# Designing a minibinder against ribosomal protein bL21

An exposed strand poses two chemical problems: its backbone needs hydrogen-bond partners, and the surrounding mix of greasy, polar and charged side chains needs a matching cover. Here the strand belongs to large ribosomal subunit protein bL21 from a Planctomycetota bacterium, and an 83-residue minibinder meets it with a short strand, a loop and a helix.

Target: MYAVVMDRNRQHRVSEGDSILLDFNEAWETGQEVVLDQVSLVGGKETRIGTPLVEGARVVLEILGEEDGRKIVVGKFRRRKNYRRKIGFRPKFVRARVKAIEA

Starting binder: SLEIDYNPNMSVQEMENFLRVMIMELEERIRQGESPSELRRVARVMMRAVRNVERNVRRTGMSSRELQRLLRELKRELRKILQ

Co-folded model of the target and the binder:
């Protein structure tokens, strides 16, 4: 069984047991169970595509922890009197395990 | 084995997401090597859904550049399968 779930305008195609990356969410803590109910597709022997959502479908996650993404460098131009320098940051993600797809 | 109930009251963004999900599902079935006969069956169901979206756009006048792009993309892929 697989599903497409929406979280904060991203679509995630997931199967039970998958480890997936989600955008960072300050409210989520390691070990927490999180339920996503914005499910747009449930697939298997029979596949249902929602219009817009598959009613009653849920994806249950277990939060495994935070992960930093690759470093992203921005702001390399726009020099005024040599004040410009590279500005780098690492976007944050949350790793989660898909415990169940309920439909 | 594919069921799609049409909702004539979807917003433009909901229709965009609906088409993205259909494109994603179609591409996955192709990647996994579903038989030509199953792909044609899926494509017929999806084409009906596409026509319903197009009918809704004509009825309401509500559309977007992205919606039109997604419609063109999905129709192109479905036509390849159905010919």
């Amino acid at each position: 069984m697989y599903a497409v779930v929406m979280d904060r305008n991203r679509q995630h195609r997931v199967s039970e047991g998958d480890s997936i990356l989600l955008d960072f969410n300050e409210a989520w803590e390691t070990g927490q169970e999180v339920v996503l109910d914005q499910v747009s597709l449930v697939g298997g022997k029979e596949t249902r595509i929602g219009t817009p959502l598959v009613e009653g479908a849920r994806v249950v996650l277990e939060i495994l922890g935070e992960e930093d993404g690759r470093k992203i460098v921005v702001g390399k131009f726009r020099r005024r009197k040599n004040y410009r320098r590279k500005i780098g940051f690492r976007p944050k993600f949350v790793r989660a395990r898909v415990k169940a797809i309920e439909a | 084995s594919l069921e799609i109930d049409y909702n004539p009251n979807m917003s433009v963004q909901e229709m965009e997401n609906f088409l993205r999900v259909m494109i994603m599902e179609l591409e996955e079935r192709i990647r996994q090597g579903e038989s030509p006969s199953e792909l044609r069956r899926v494509a017929r169901v999806m084409m009906r859904a596409v026509r319903n979206v197009e009918r809704n756009v004509r009825r309401t006048g509500m559309s977007s550049r992205e919606l039109q792009r997604l419609l063109r993309e999905l129709k192109r892929e479905l036509r390849k399968i159905l010919q």

All structures and outcomes reflect a computed view of the interface, not a laboratory measurement. Mutations are always in the binder, and each variant is compared with the template, the best design so far.

## 1. E3K, D5Y, F18P

The predicted verdict on E3K, D5Y and F18P is strongly detrimental. No reliable binding mode emerges. The template's Phe18 rests against target Ile49 and Thr51; proline removes that ring and may distort the helix, though the other mutations could contribute.

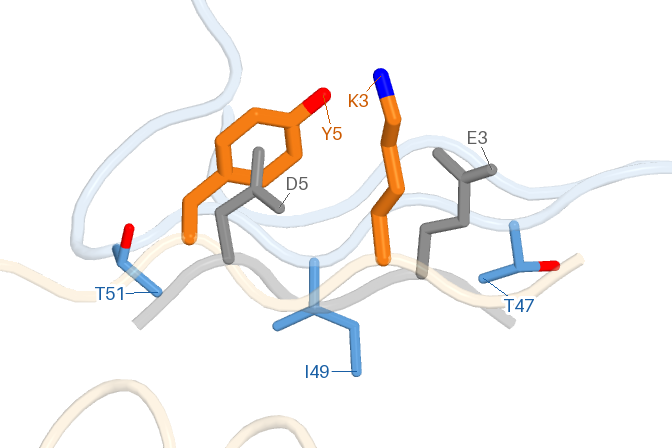
D5Y and E3K overlaid on the template pose near target Thr47, Ile49 and Thr51, with old side chains gray, new ones orange and target residues blue. The close-ups each come from a single predicted structure, whose polar contacts are dashed; the description keeps to bonds found in a majority of the models.

## 2. L2Q, M22H, R29H

Here L2Q, M22H and R29H are examined, and predicted binding is greatly diminished. The binder's placement becomes uncertain. Plausible costs are Leu2's nonpolar contact with target Thr47 and Ile49, and binder Arg29's hydrogen bond to that threonine.

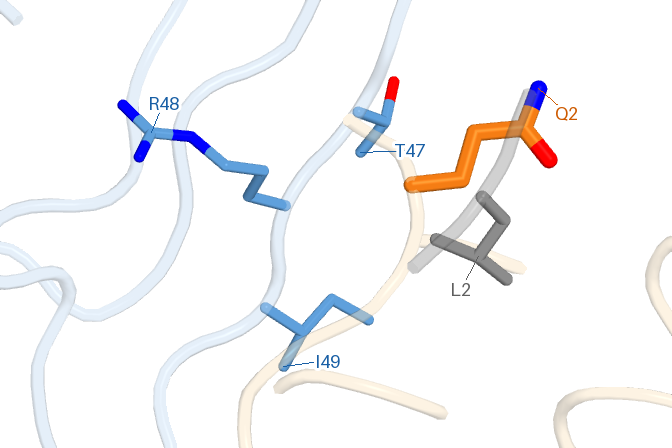
L2Q overlaid on the template pose beside target Thr47, Arg48 and Ile49.

## 3. L2Q, E3S, E28Q

With L2Q, E3S and E28Q, binding would probably be severely compromised. No convincing complex forms. Binder Glu3 pairs with target Thr47 and Ile49 through its backbone, which serine could also do, so losing the neighboring leucine is a likelier, though unproven, cause.

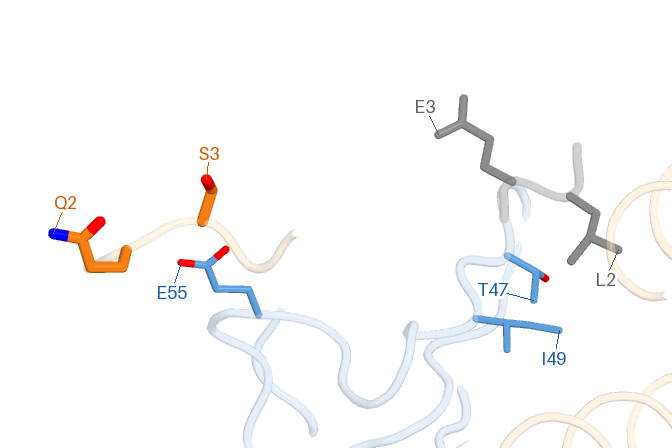
E3S and L2Q overlaid on the template pose near target Thr47, Ile49 and Glu55.

## 4. L2R, M24L, E28A

Much weaker binding is computed for L2R, M24L and E28A. The binder finds no definite position. Arginine would put charge beside hydrophobic target Ile49, while the other mutations alter side chains that cover target Val4 and Arg13.

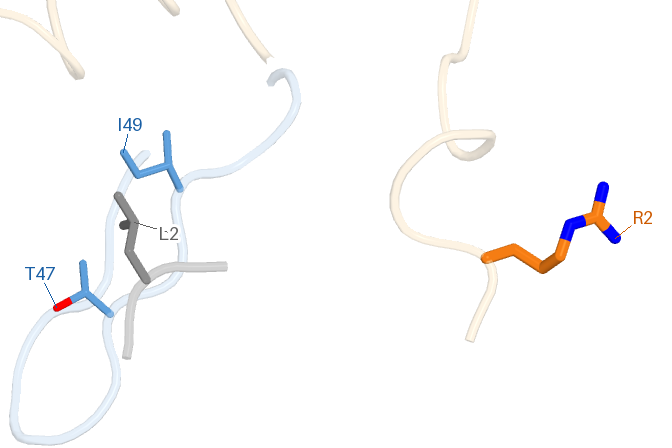
L2R overlaid on the template pose beside target Thr47 and Ile49.

## 5. M10S, E14N, F18W

Once M10S, E14N and F18W are made, binding is expected to fall sharply. The original residues together cover target Ile49, Thr51 and Pro52. Two shorter side chains and a bulkier ring may spoil that fit, but the new contacts are unresolved.

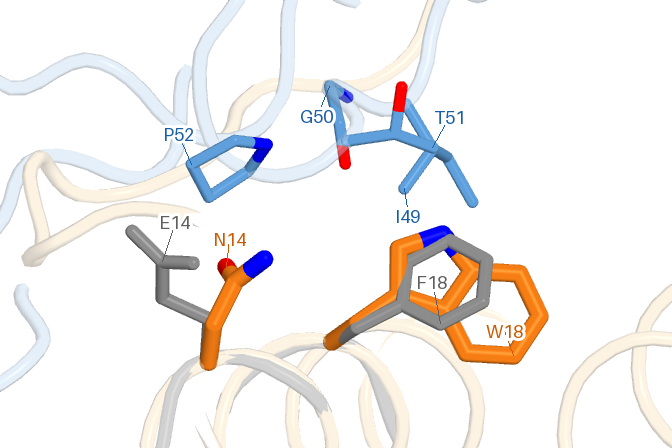
F18W and E14N overlaid on the template pose along target Ile49 to Pro52.

## 6. E3K, R20F, R29H

Combining E3K, R20F and R29H is likely a major setback. Binder Lys3 keeps the strand pairing, and Phe20 leans on target Gln11, which arginine only grazes. Binder His29 loses the hydrogen bond to target Thr47, a possible cause that is not isolated here.

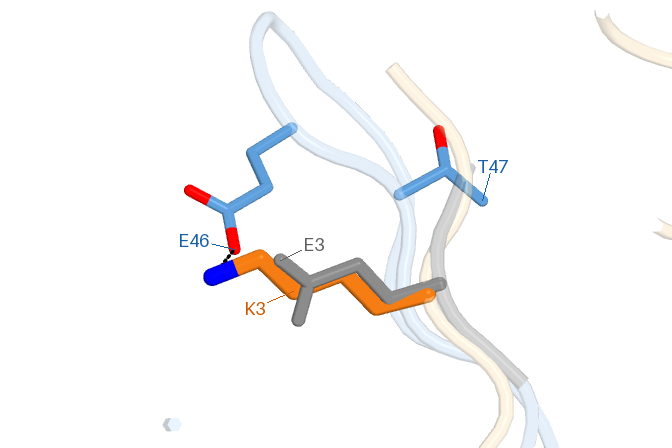
E3K beside target Glu46 and Thr47.

## 7. D5E, N17D, E28D

For D5E, N17D and E28D, the computed verdict is highly detrimental. The complex is poorly defined. Replacing binder Asn17 with aspartate would put charge against target Met6, and shortening binder Glu28 may weaken its contact with target Arg13.

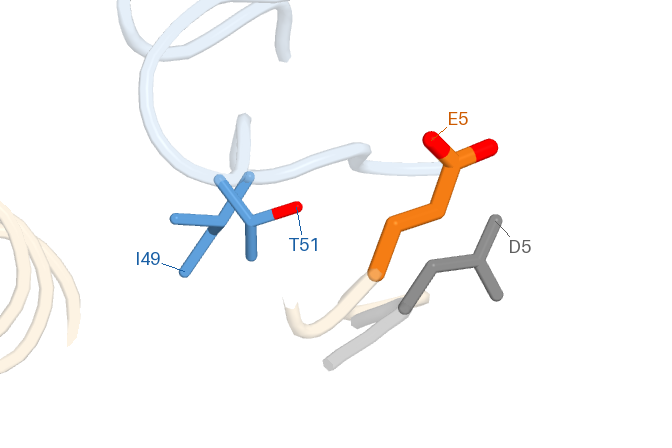
D5E overlaid on the template pose near target Ile49 and Thr51.

## 8. N7Y, V21R, E28Y

Here N7Y, V21R and E28Y greatly diminish modelled binding. No dependable arrangement remains. Binder Val21 sits against target Leu41, where arginine is probably too large, and replacing binder Asn7 may forfeit a hydrogen bond to the backbone of target Thr51.

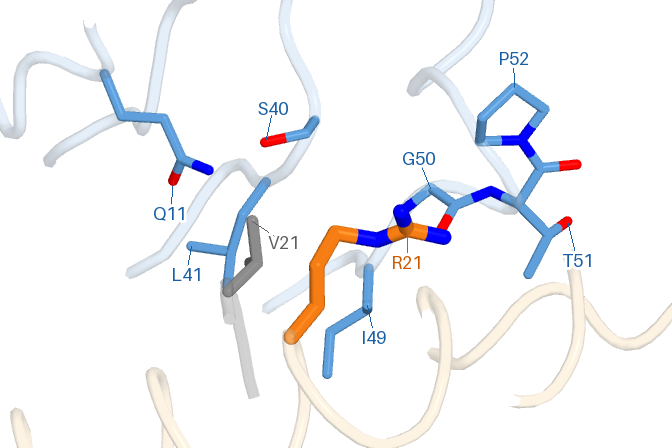
V21R among target Gln11, Ser40, Leu41 and Ile49.

## 9. L2Q, M10N, V21N

If L2Q, M10N and V21N are made, binding is predicted to suffer badly. Docking becomes uncertain. All three exchange hydrophobic side chains for amides, which presumably cover target Leu41, Ile49 and Pro52 less well.

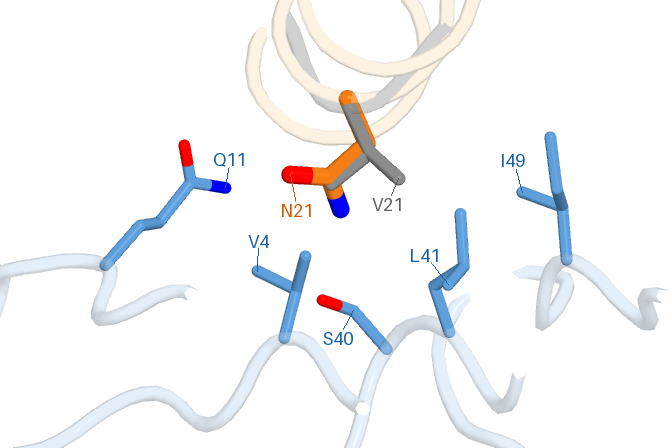
V21N overlaid on the template pose near target Gln11, Ser40 and Leu41.

## 10. Y6P, V21T, N52Q

Essentially unaltered binding is computed for Y6P, V21T and N52Q. Binder Thr21 keeps valine's contact with target Leu41 and adds hydrogen bonds to target Gln11 and Ser40, perhaps just repaying the cost of burying a hydroxyl. Binder position 6 still only brushes the target, and 52 makes no lasting contact. The starting design remains the template.

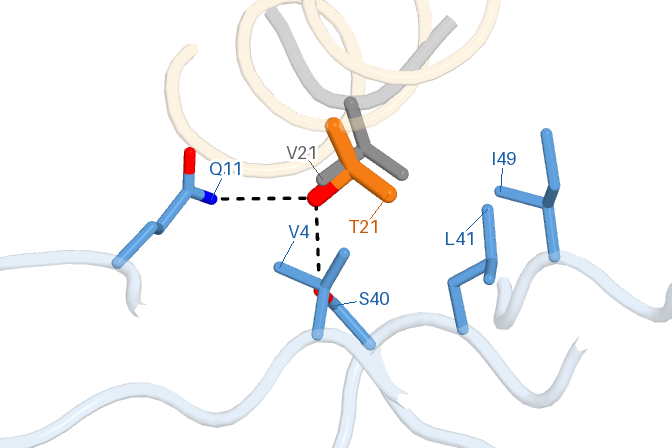
V21T beside target Gln11, Ser40 and Leu41.

## 11. D5N, N17I, V21T

Once D5N, N17I and V21T are made, binding is expected to increase, and this variant becomes the template. Binder Asn5 retains the backbone hydrogen bond to target Thr51, and Thr21 again bonds to target Gln11 and Ser40. Binder Ile17 touches target Pro52 as well as Met6, a nonpolar pair that should suit it better than asparagine. Binder Met22 and Met24 gain contacts with target Ile49 and Gln11, respectively.

Since V21T also appears in a neutral variant, N17I is a plausible contributor, but its effect is not isolated.

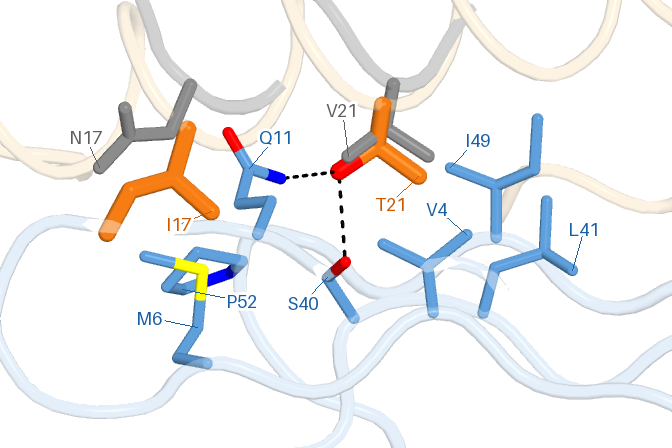
V21T and N17I near target Met6, Gln11, Ser40, Leu41 and Pro52.

## 12. E3R, S11N, E28W

Together, E3R, S11N and E28W are likely an improvement, and all three enter the template. Binder Glu3 lies near the like charge of target Glu46; arginine makes a salt bridge there and keeps the strand pairing, although it also lies against positive target Arg48. Binder Trp28 gives up glutamate's salt bridge to target Arg13 but stays against that side chain. Binder Asn11 has no stable contact.

Charge matching may help, yet both E3K variants fare badly, so a positive residue here does not guarantee a gain.

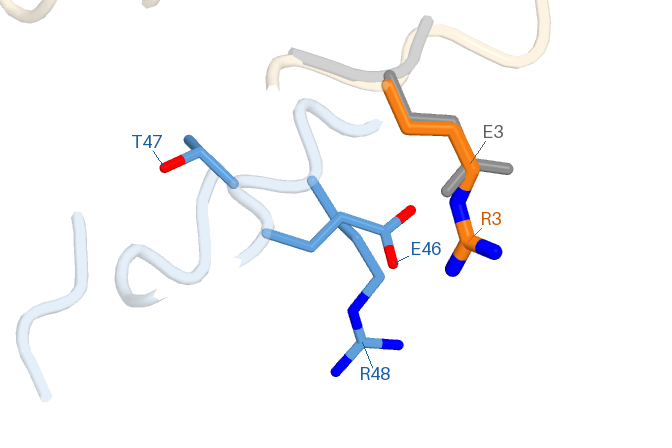
E3R beside target Glu46, Thr47 and Arg48.

## 13. S37R, V53T, I81V

The predicted verdict on S37R, V53T and I81V is inconsequential. These positions in the binder's second and third helices do not steadily touch the target before or after, and the template stands.

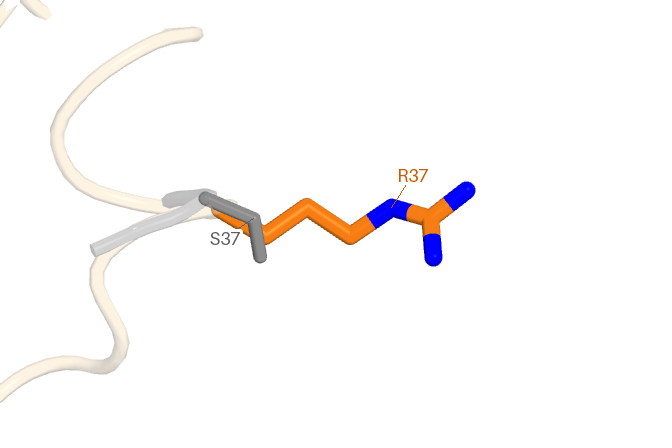
S37R, with no target residue close enough to draw.

## 14. R41S, R51H, E73R

Here R41S, R51H and E73R leave modelled binding about the same. The charge changes fall on those same helices, outside the interface, and are not kept.

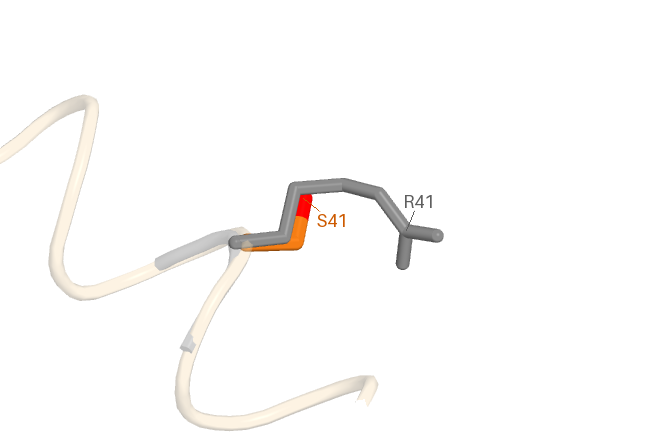
R41S, with no target residue in drawing range.

## 15. S1A, E25F, W28N

With S1A, E25F and W28N, binding would probably be heavily compromised. Binder Ala1 preserves the backbone pairing. Binder Phe25 reaches target Leu41, Thr47 and Ile49 but loses glutamate's hydrogen bond to target Tyr2, while Asn28 trades packing for a hydrogen bond to target Arg13. Binder Arg29 also releases target Thr47, and binder Arg31 approaches the like charge of Arg13. The new contacts apparently cannot offset these costs.

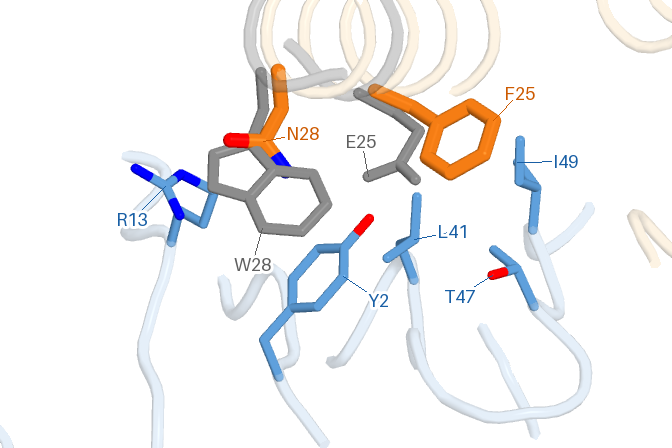
E25F and W28N near target Tyr2, Arg13, Leu41, Thr47 and Ile49.

## 16. L2G, N7D, E25R

Far weaker binding is computed for L2G, N7D and E25R. No trustworthy placement results. Glycine removes the side chain covering target Thr47 and Ile49, and arginine reverses the charge beside target Tyr2; either could matter.

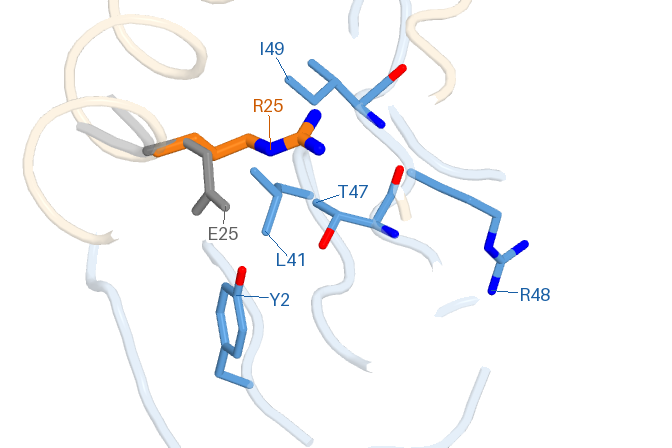
E25R overlaid on the template pose near target Tyr2, Leu41 and Thr47.

## 17. M10H, F18Y, E25Q

Once M10H, F18Y and E25Q are introduced, binding is expected to drop steeply. The first two add polarity around target Thr51, and the third neutralizes the partner of target Tyr2. The geometry is too uncertain to separate their effects.

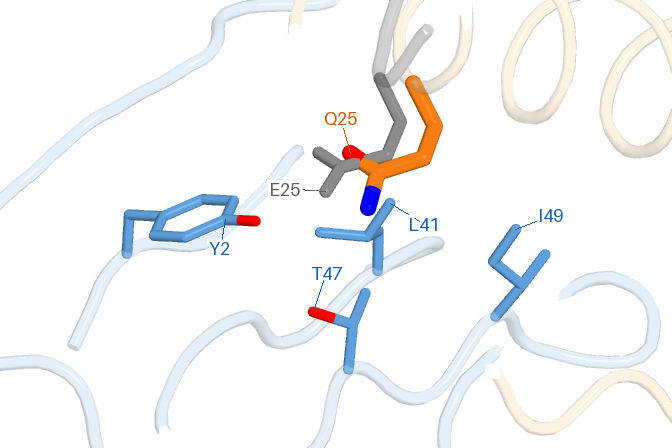
E25Q near target Tyr2, Leu41, Thr47 and Ile49.

## 18. Y6F, R20W, E25R

The Y6F, R20W and E25R variant is likely a large setback. It has no settled binding mode. Binder Tyr6 and Arg20 only skim the target in the template, so suspicion falls on losing Glu25 and its hydrogen bond to target Tyr2.

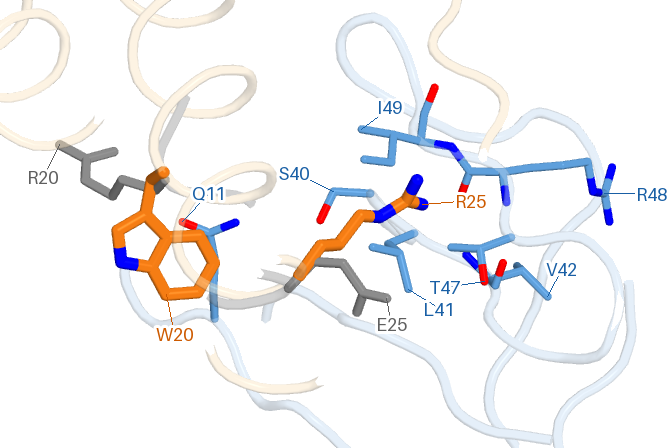
E25R and R20W overlaid on the template pose near target Gln11, Leu41 and Thr47.

## 19. N5I, I17V, F18L

For N5I, I17V and F18L, the computed verdict is little change, and the template stands. Binder Ile5 keeps the backbone bond to target Thr51, and Val17 still covers target Met6 and Pro52. Binder Leu18 retains target Thr51 but loses Ile49, which binder Thr21 now touches, perhaps compensating.

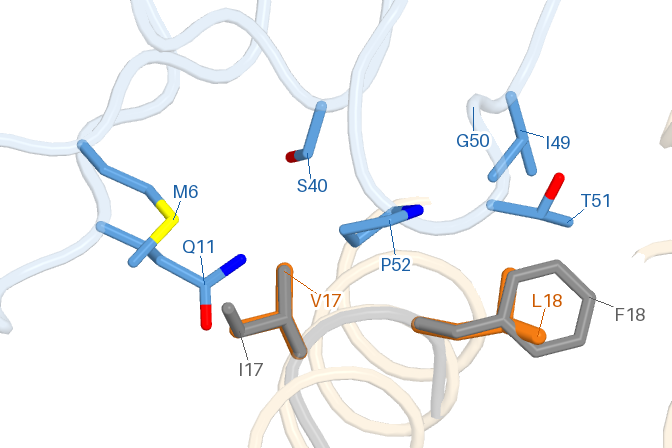
I17V and F18L near target Met6, Ile49, Thr51 and Pro52.

## What the target asks of a binder

The best design is variant 12, which carries E3R, D5N, S11N, N17I, V21T and E28W. It has a confidently modelled interface and is predicted to bind better than the start.

Final binder: SLRINYNPNMNVQEMEIFLRTMIMELEWRIRQGESPSELRRVARVMMRAVRNVERNVRRTGMSSRELQRLLRELKRELRKILQ

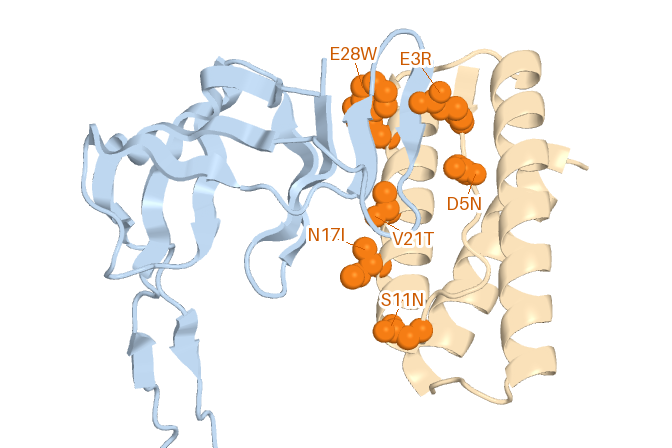
The final complex, with the target pale blue, the binder pale orange and side chains that differ from the start as orange spheres.

The predictions favor a binder strand whose backbone pairs with target Lys45, Thr47 and Ile49, followed by a loop that hydrogen-bonds to target Thr51. They favor hydrophobic side chains at binder positions 2, 4, 10, 17, 18, 22 and 24, covering target Val4, Met6, Ile49, Thr51 and Pro52, with a small valine or threonine at 21 against target Leu41. Around this patch, the preferred design sets binder Arg3 against target Glu46, Glu25 against target Tyr2, Trp28 against target Arg13 and Arg29 against target Thr47.

They disfavor polar residues or glycine at binder position 2, proline or larger rings at 18, arginine or asparagine at 21, and the tested replacements of Glu25 and Arg29. Mutations tried in the other two helices make little difference. Because every variant changes three residues, each of these preferences is an inference from combinations.